# Reshaping a nanobody against a DGC domain-containing protein

A small alanine on a target helix sits at the heart of this site, surrounded by nanobody side chains and exposed backbone groups. The target is a DGC domain-containing protein from Thermodesulfitimonas autotrophica. Nothing here is measured: all structures and effects on binding come from a computational model.

Target sequence: MEKQDGHRVAIFTCAGGSNTGQTANAAGVKLAQAGLGYLACLAGVGAGAENTLKKLAQAQKVVVIDGCPVACAKGMLEKAGVKVDCHVEVMALGVKKDLGVLVPDPAAVARVCEAVKEEMERRGSKAE

Starting nanobody: EVQLVESGGGLVQAGGSLRLSCVASGITLGNGYNAWYRQPPGNERDWVATILRRRTFYADSVKGRFTVSRDNAKNTLYLQMNSLEPEDTATYYCWDRNANIWGQGTLVTVSS

This is the structural model for those sequences.
């Protein structure tokens, strides 16, 4: 396992039923497939699922992508005793909520992915 | 100032036991996320055990032999190590994930 192995970074996303929530999830999927981390199960944290928590127990960094300012995913992790290292809100990047369309705009997904990568780089430099 | 200080390391024969302590100051461990890692000589730091709130998790290599616990009254994290093997030889580090603070480590040497 490399230091940049996906198991060291847990990526959580909003599971909401809006285009902004779907954009958060799509970004999380792309980042996980690109090797930034693994896509973790937010529902498993809420349910106390053993396998979810065991993987989280090995995670060195926690990334959360929320669709909106309510920040439900971040809130769930904080209630579980887990500080979020990188938090990105889709709407804060200028993505508007669109009630008629759940399929995320690829340009918006790309913007979220870049914001996560930038935030991870900033925190890595600051920690050093 | 926030720091974690490990103690309890030393030389022990295979089959023996040791208890490591990690005293926290400047932060409260509480119901947080605390872990033990170890770095064998010449190798990368490996995960050993985590206590997250009331749940504990272990690397397969130490499950059944090591026990992680936390005493909130003493603000101290423990690692009880039983049935030690030469492969357990390493510097052991205490970590508070949420504050991202590591201790300086305590050396455990297990002789055959």
């Amino acid at each position: 396992m490399e230091k940049q192995d996906g198991h060291r970074v847990a990526i959580f996303t909003c599971a909401g039923g809006s285009n902004t929530g779907q954009t958060a999830n799509a970004a999380g999927v792309k980042l996980a497939q690109a090797g930034l981390g693994y896509l973790a199960c937010l529902a498993g944290v809420g349910a106390g699922a053993e396998n979810t928590l065991k993987k989280l127990a090995q995670a060195q960094k926690v990334v959360v992508i929320d669709g909106c300012p309510v920040a439900c995913a971040k809130g769930m992790l904080e209630k579980a005793g887990v500080k979020v290292d990188c938090h990105v809100e889709v709407m804060a990047l200028g993505v508007k909520k669109d009630l008629g369309v759940l399929v995320p705009d690829p340009a918006a997904v790309a913007r979220v992915c870049e914001a996560v990568k930038e935030e991870m780089e900033r925190r890595g430099s600051k920690a050093e | 100032e926030v720091q974690l200080v490990e103690s309890g390391g030393g030389l022990v024969q295979a089959g023996g036991s040791l208890r490591l302590s990690c005293v926290a100051s400047g932060i409260t461990l509480g119901n947080g996320y605390n872990a033990w890692y170890r770095q064998p000589p010449g190798n990368e730091r490996d995960w050993v055990a985590t206590i997250l709130r009331r749940r504990t998790f272990y690397a397969d290599s130490v499950k059944g032999r090591f026990t992680v616990s936390r005493d909130n009254a003493k603000n101290t994290l423990y690692l009880q190590m039983n049935s030690l093997e030469p492969e357990d030889t390493a510097t052991y580090y205490c970590w508070d994930r949420n504050a991202n603070i590591w201790g300086q480590g305590t050396l455990v040497t297990v002789s055959s």

Numbering runs sequentially along each chain rather than following an antibody scheme. Residues belong to the binder unless identified as the target's. Each variant is built on, and compared with, the current lead, initially the starting nanobody.

## Thr50→Ile and Arg97→Pro

With these replacements, would the binder be predicted to hold the target more firmly?

Result: No, far less firmly. Thr50 in CDR2 packs on target Ala57 and hydrogen-bonds to its backbone. Arg97 in CDR3 forms a salt bridge with target Asp85 and bonds to the target's Lys83 backbone. Neither new side chain can make such bonds, which may explain why no reliable complex emerges.

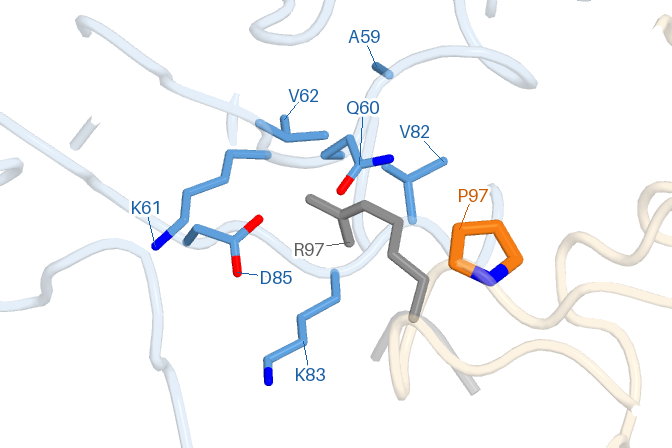
Arg97→Pro near target Val62, Lys83 and Asp85, with the old side chain gray, the new one orange and target residues blue. Here and below, any dashes link polar atoms that lie close in one sampled model; the text counts only contacts that most of the models share.

## Thr50→Ser and Leu52→Thr

Does this pair make a better binder in the model?

Result: No, a much worse one, with no dependable placement. Serine keeps the hydroxyl of Thr50, while threonine shortens the CDR2 leucine that rests on target Val82. Lost nonpolar packing is a plausible cause, but the two effects cannot be separated.

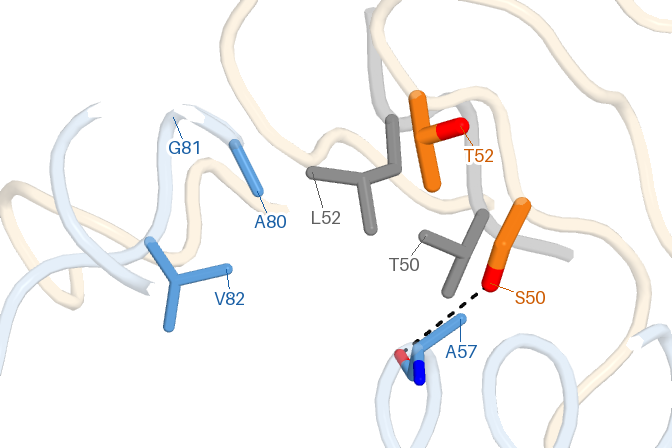
Thr50→Ser and Leu52→Thr near target Ala57 and Val82.

## Tyr33→His and Leu52→Ile

Might this variant be expected to bind more poorly?

Result: No; binding should be similar. Tyr33 in CDR1 bonds to the backbone of target Leu56, Ala57 and Ala59. Histidine keeps only the Ala57 bond, along with the packing there. Ile52 touches target Ala57 instead of Val82, and Asn98 trades a bond to target Gly81 for another to Lys83. The full tyrosine network appears dispensable.

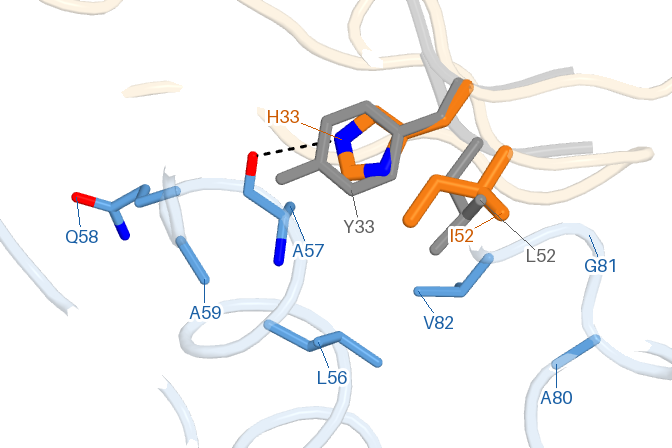
Tyr33→His and Leu52→Ile near target Leu56, Ala57, Ala59 and Val82.

## Phe57→Leu and Tyr58→Val

Would these CDR2 replacements give a firmer predicted hold?

Result: No, a far weaker one. Phe57 lies across target Leu53, Lys54 and Ala57, while Tyr58 only grazes that lysine. Both side chains shrink, and the model cannot settle on a binding mode. This pair alone does not reveal which matters.

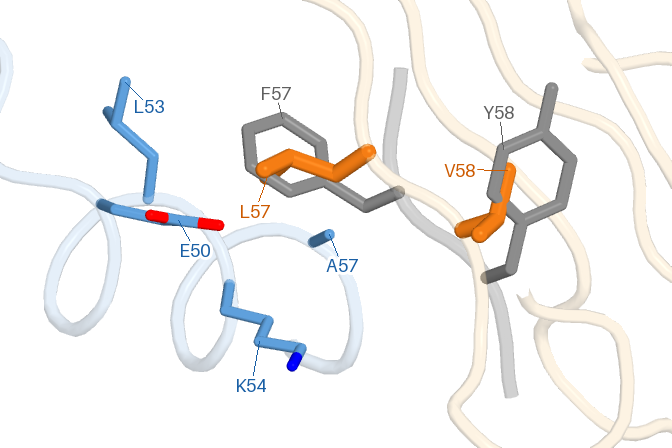
Phe57→Leu and Tyr58→Val near target Leu53, Lys54 and Ala57.

## Tyr33→Leu and Phe57→Leu

Do two leucines improve predicted binding?

Result: Yes, and this variant becomes the current lead. Leu33 packs on target Ala57 without the tyrosine's hydrogen bonds, and Leu57 still covers target Leu53 and Lys54. Thr50 loses its bond, but Trp47 gains packing on target Lys54, the Tyr58 backbone bonds to that lysine, and Leu52 reaches target Gly81. Smaller side chains may let the surfaces seat differently. Leu57 is acceptable here, casting suspicion on Val58 in the previous variant.

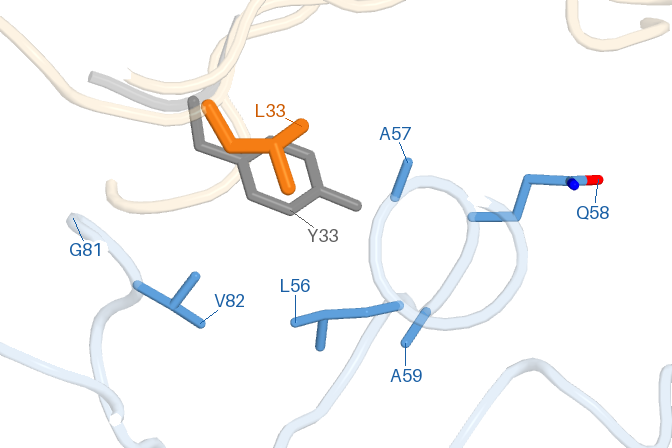
Tyr33→Leu near target Leu56, Ala57 and Ala59.

## Leu33→Tyr and Arg55→Ala

Should poorer binding be expected from this pair?

Result: Yes, much poorer, and the complex is uncertain. Arg55 in CDR2 bonds to the backbone of target Gly48 and packs on target Leu53; alanine is too short for either job. Since the starting design accommodates Tyr33, losing the arginine is the likelier cause.

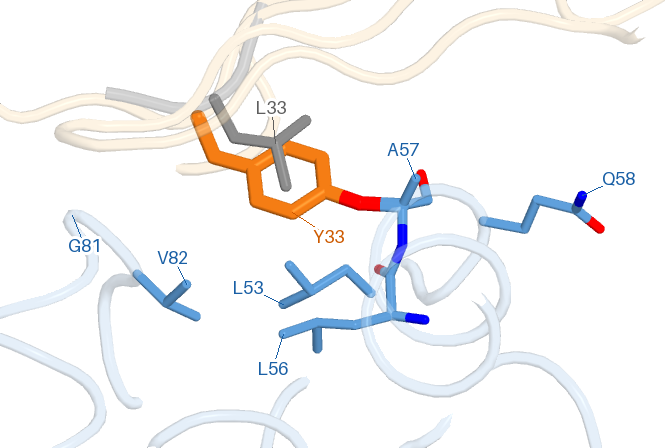
Leu33→Tyr near target Leu56, Ala57 and Val82.

## Leu52→Phe and Leu57→Phe

With two phenylalanines, would the modelled grip be firmer?

Result: No, far looser, with no convincing arrangement. Leu52 fits against target Gly81 and Val82, and Leu57 against target Leu53 and Lys54. The starting design tolerates Phe57, so crowding by the ring at 52 is a reasonable, unproven explanation.

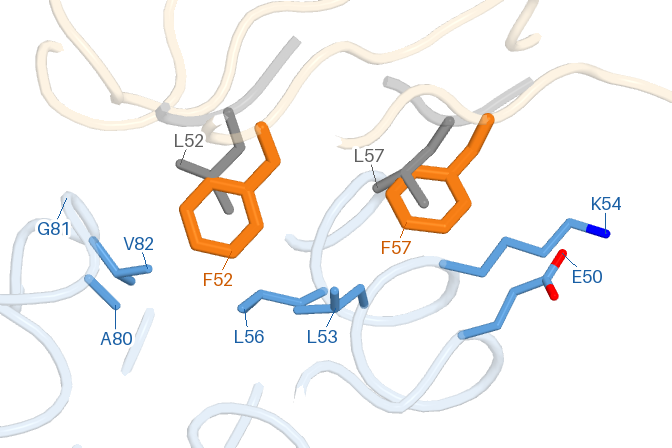
Leu52→Phe and Leu57→Phe near target Leu53, Lys54, Gly81 and Val82.

## Thr50→Val and Leu57→Tyr

Do these replacements make a better predicted binder?

Result: No, a much worse one that the model cannot place with confidence. Valine removes a hydroxyl beside target Ala57, and tyrosine brings a bulky polar ring to target Leu53 and Lys54. Thr50 has no hydrogen bond to the target in the current lead, so a lost interface bond cannot be the reason.

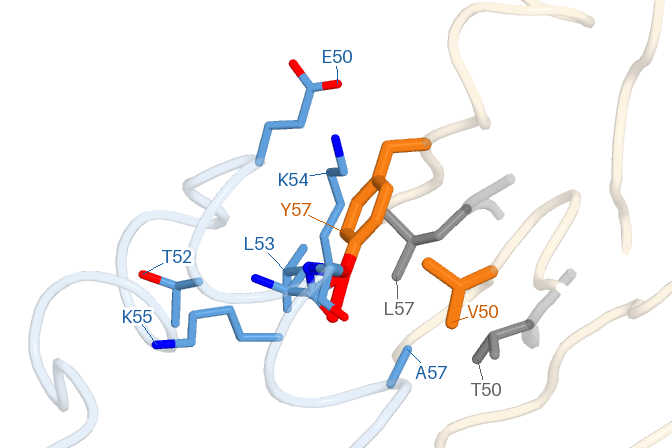
Leu57→Tyr and Thr50→Val near target Leu53, Lys54 and Ala57.

## Asn34→Leu and Ala99→Asn

Might this variant be expected to bind less well?

Result: No; it should bind better, and it becomes the current lead. Neither position 34 in CDR1 nor 99 in CDR3 touches the target consistently, before or after. Contacts do not explain the gain, though an effect on loop shape is possible.

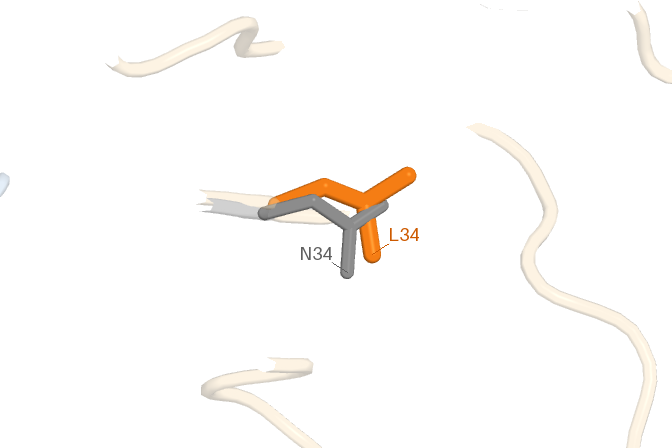
Asn34→Leu, with no target residue close enough to be drawn.

## Arg55→Tyr and Leu57→Ser

Would this pair be predicted to hold on more firmly?

Result: No, far less firmly, and the docking is unreliable. Tyrosine probably cannot reproduce the arginine's bond to the backbone of target Gly48. Serine offers little to replace leucine's packing on target Leu53 and Lys54. Either loss could loosen CDR2.

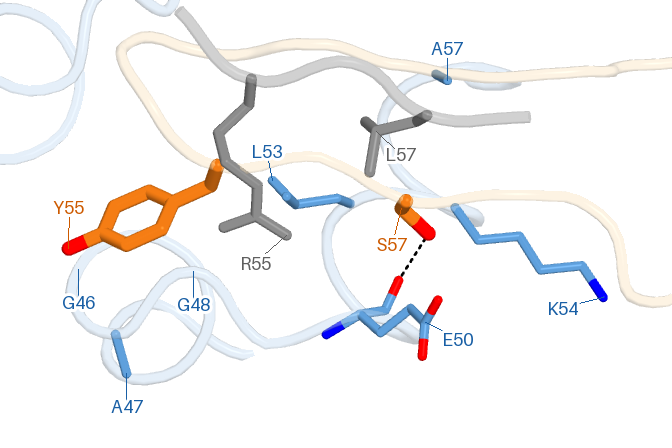
Arg55→Tyr and Leu57→Ser near target Gly48, Leu53 and Lys54.

## Gly32→Ser and Leu33→Pro

Do these CDR1 replacements improve binding in the model?

Result: Yes, and the variant becomes the current lead. Ser32, like the glycine, just brushes target Gly81. Pro33 packs on that glycine, whereas Leu33 touches target Ala57. Leu52 shifts from target Gly81 and Val82 to Leu53, and Arg97 loses its packing on target Val62. Both replacements restrict backbone motion, so a steadier loop may underlie the gain.

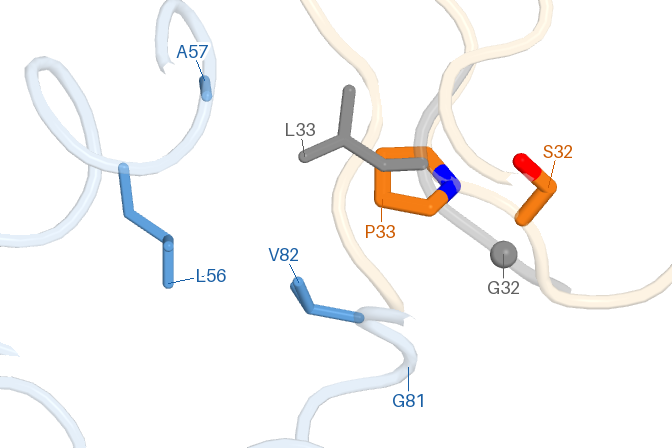
Leu33→Pro and Gly32→Ser near target Ala57, Gly81 and Val82.

## Pro33→Phe and Asn99→Glu

Is poorer binding expected here?

Result: Yes, poorer. Phe33 reaches target Ala57 and Val82, Leu52 swings back toward target Gly81 and Val82, and Trp47 gains packing on target Ala57. However, Tyr58 loses its bond to target Lys54, and Asn98 its packing on target Val82. Glu99 makes no steady contact. The ring may disturb the fit, though the added charge could also contribute.

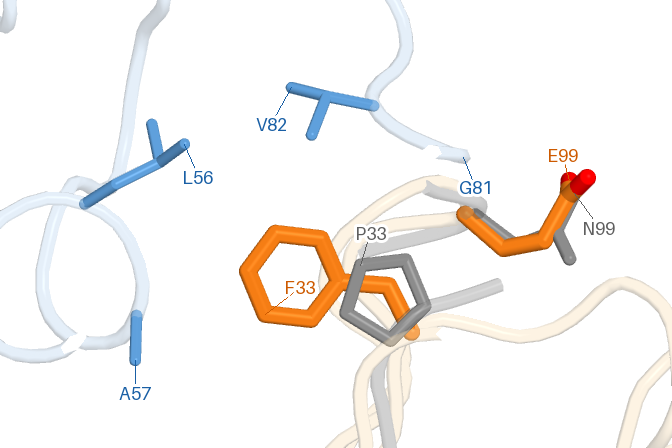
Pro33→Phe and Asn99→Glu, with target Ala57, Gly81 and Val82.

## Ser32→Thr and Arg97→Leu

With these side chains, would the predicted hold be firmer?

Result: No, much weaker, without a trustworthy complex. Threonine adds a methyl group at the fringe near target Gly81. Leucine can supply neither the salt bridge to target Asp85 nor the bonds to the backbone of target Ala59 and Lys83, making it the stronger suspect.

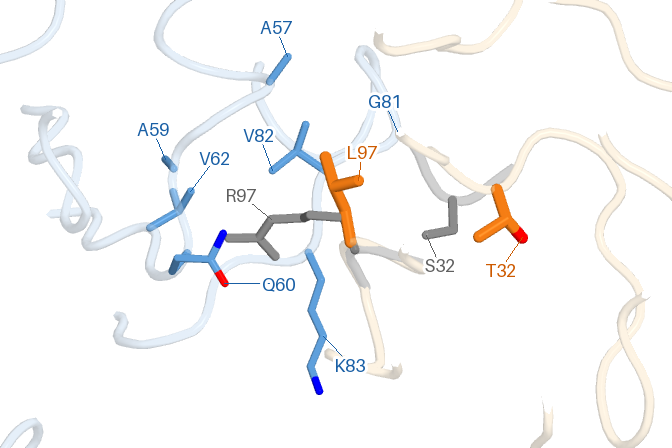
Arg97→Leu and Ser32→Thr, laid onto the earlier design's pose, near target Ala59, Gly81 and Lys83.

## Thr50→Ser and Tyr58→Ser

Do two serines make a better predicted binder?

Result: No, it is about the same, and the current lead stays. Ser50 has only a glancing contact with target Ala57, while Pro33 gains packing on target Val82. Ser58 keeps the bond to target Lys54, which uses the binder's backbone and needs no ring. Tolerance of Ser50 hints that Thr52 caused the earlier loss, although the background differs.

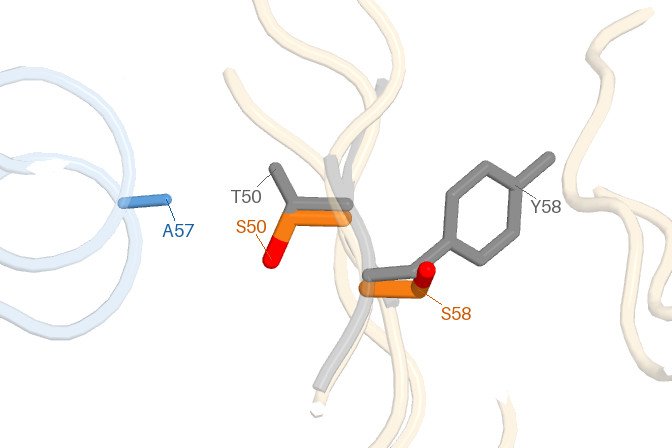
Tyr58→Ser and Thr50→Ser, with target Ala57.

## Trp95→Ala and Asn98→Leu

Might this CDR3 variant be expected to bind more poorly?

Result: Yes, far more poorly, with no clear binding mode. Alanine removes the broad ring resting on target Gln60. Leucine resembles asparagine in size but lacks an amide for bonding to the backbone of target Gly81 and Lys83. Both losses may count.

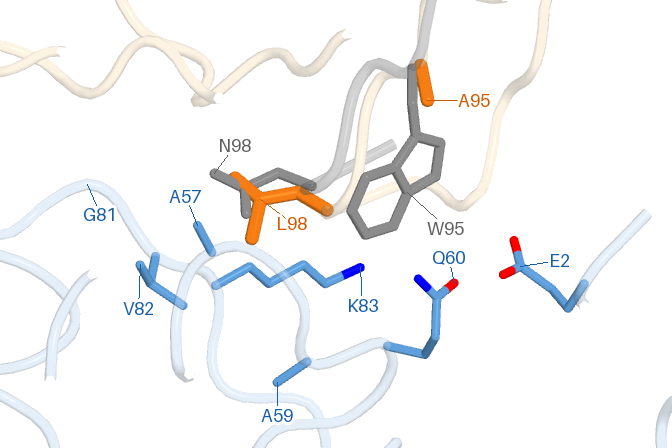
Asn98→Leu and Trp95→Ala, laid onto the earlier design's pose, near target Gln60, Gly81 and Lys83.

## Thr50→Ile and Asn98→Tyr

Would these larger residues tighten the modelled grip?

Result: No, they weaken it greatly, leaving the placement in doubt. Isoleucine may crowd target Ala57. Tyrosine is probably too long to replace the asparagine's bonds along the target's Gly81 to Lys83 loop.

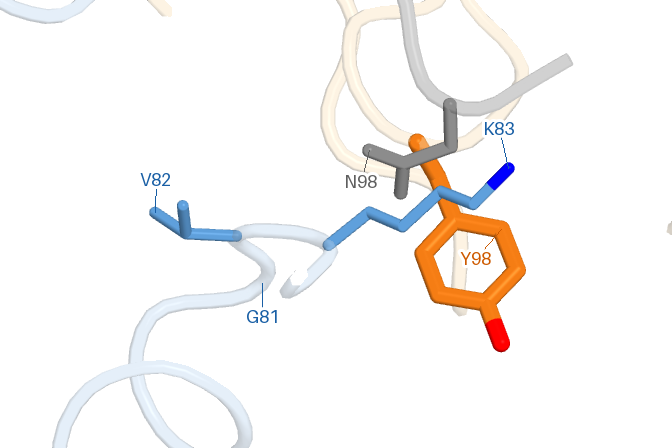
Asn98→Tyr near target Gly81, Val82 and Lys83.

## Leu52→Ile and Arg97→Trp

Does this pair improve predicted binding?

Result: No, it is far worse, and no credible complex forms. Isoleucine alters the side chain resting on target Leu53, but an earlier variant tolerates it. Suspicion falls on tryptophan, which has no charge to pair with target Asp85.

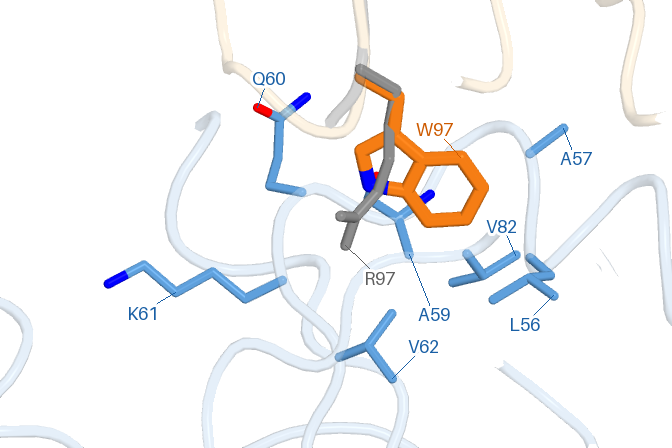
Arg97→Trp near target Ala59, Gln60 and Val62.

## The final design

The best design carries Gly32→Ser, Tyr33→Pro, Asn34→Leu, Phe57→Leu and Ala99→Asn. It has a confidently modelled interface and is predicted to bind far better than the starting nanobody.

Final sequence: EVQLVESGGGLVQAGGSLRLSCVASGITLGNSPLAWYRQPPGNERDWVATILRRRTLYADSVKGRFTVSRDNAKNTLYLQMNSLEPEDTATYYCWDRNNNIWGQGTLVTVSS

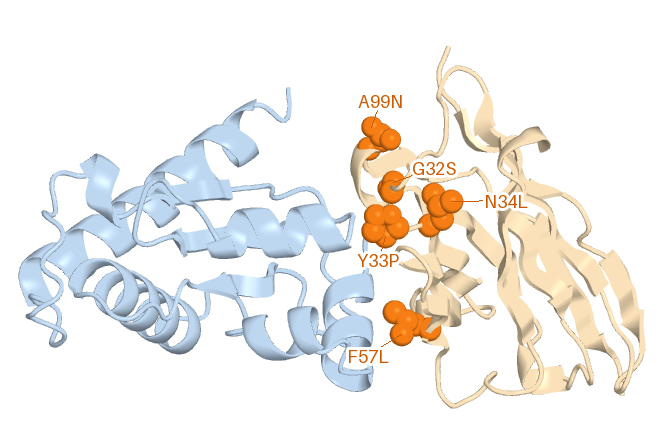
The final complex, with the target pale blue, the binder pale orange and side chains that differ from the start as orange spheres.

## What this target wants

The predictions favor polar side chains that reach the target's exposed backbone: Arg97, which also pairs with target Asp85, Asn98 at target Gly81 and Lys83, and Arg55 at target Gly48. Every variant replacing one of these fares far worse, though always alongside a second replacement. Arg53, never varied, bonds to the backbone of target Glu78 and Lys79.

Against the target helix bearing Leu53, Lys54 and Ala57, they favor moderate nonpolar side chains, such as leucine at 52 and 57, and a small hydroxyl-bearing residue at 50. Trp47 and Trp95 add packing, while framework Asp60 and Lys63 form salt bridges with target Lys54 and Glu50. In CDR1, the favored combination is Ser32 with a compact Pro33.

The modelled outcomes argue against removing the polar anchors, putting valine or isoleucine at 50, or placing a ring or a short polar residue at 52. Since all replacements come in pairs, each single-position preference remains an inference.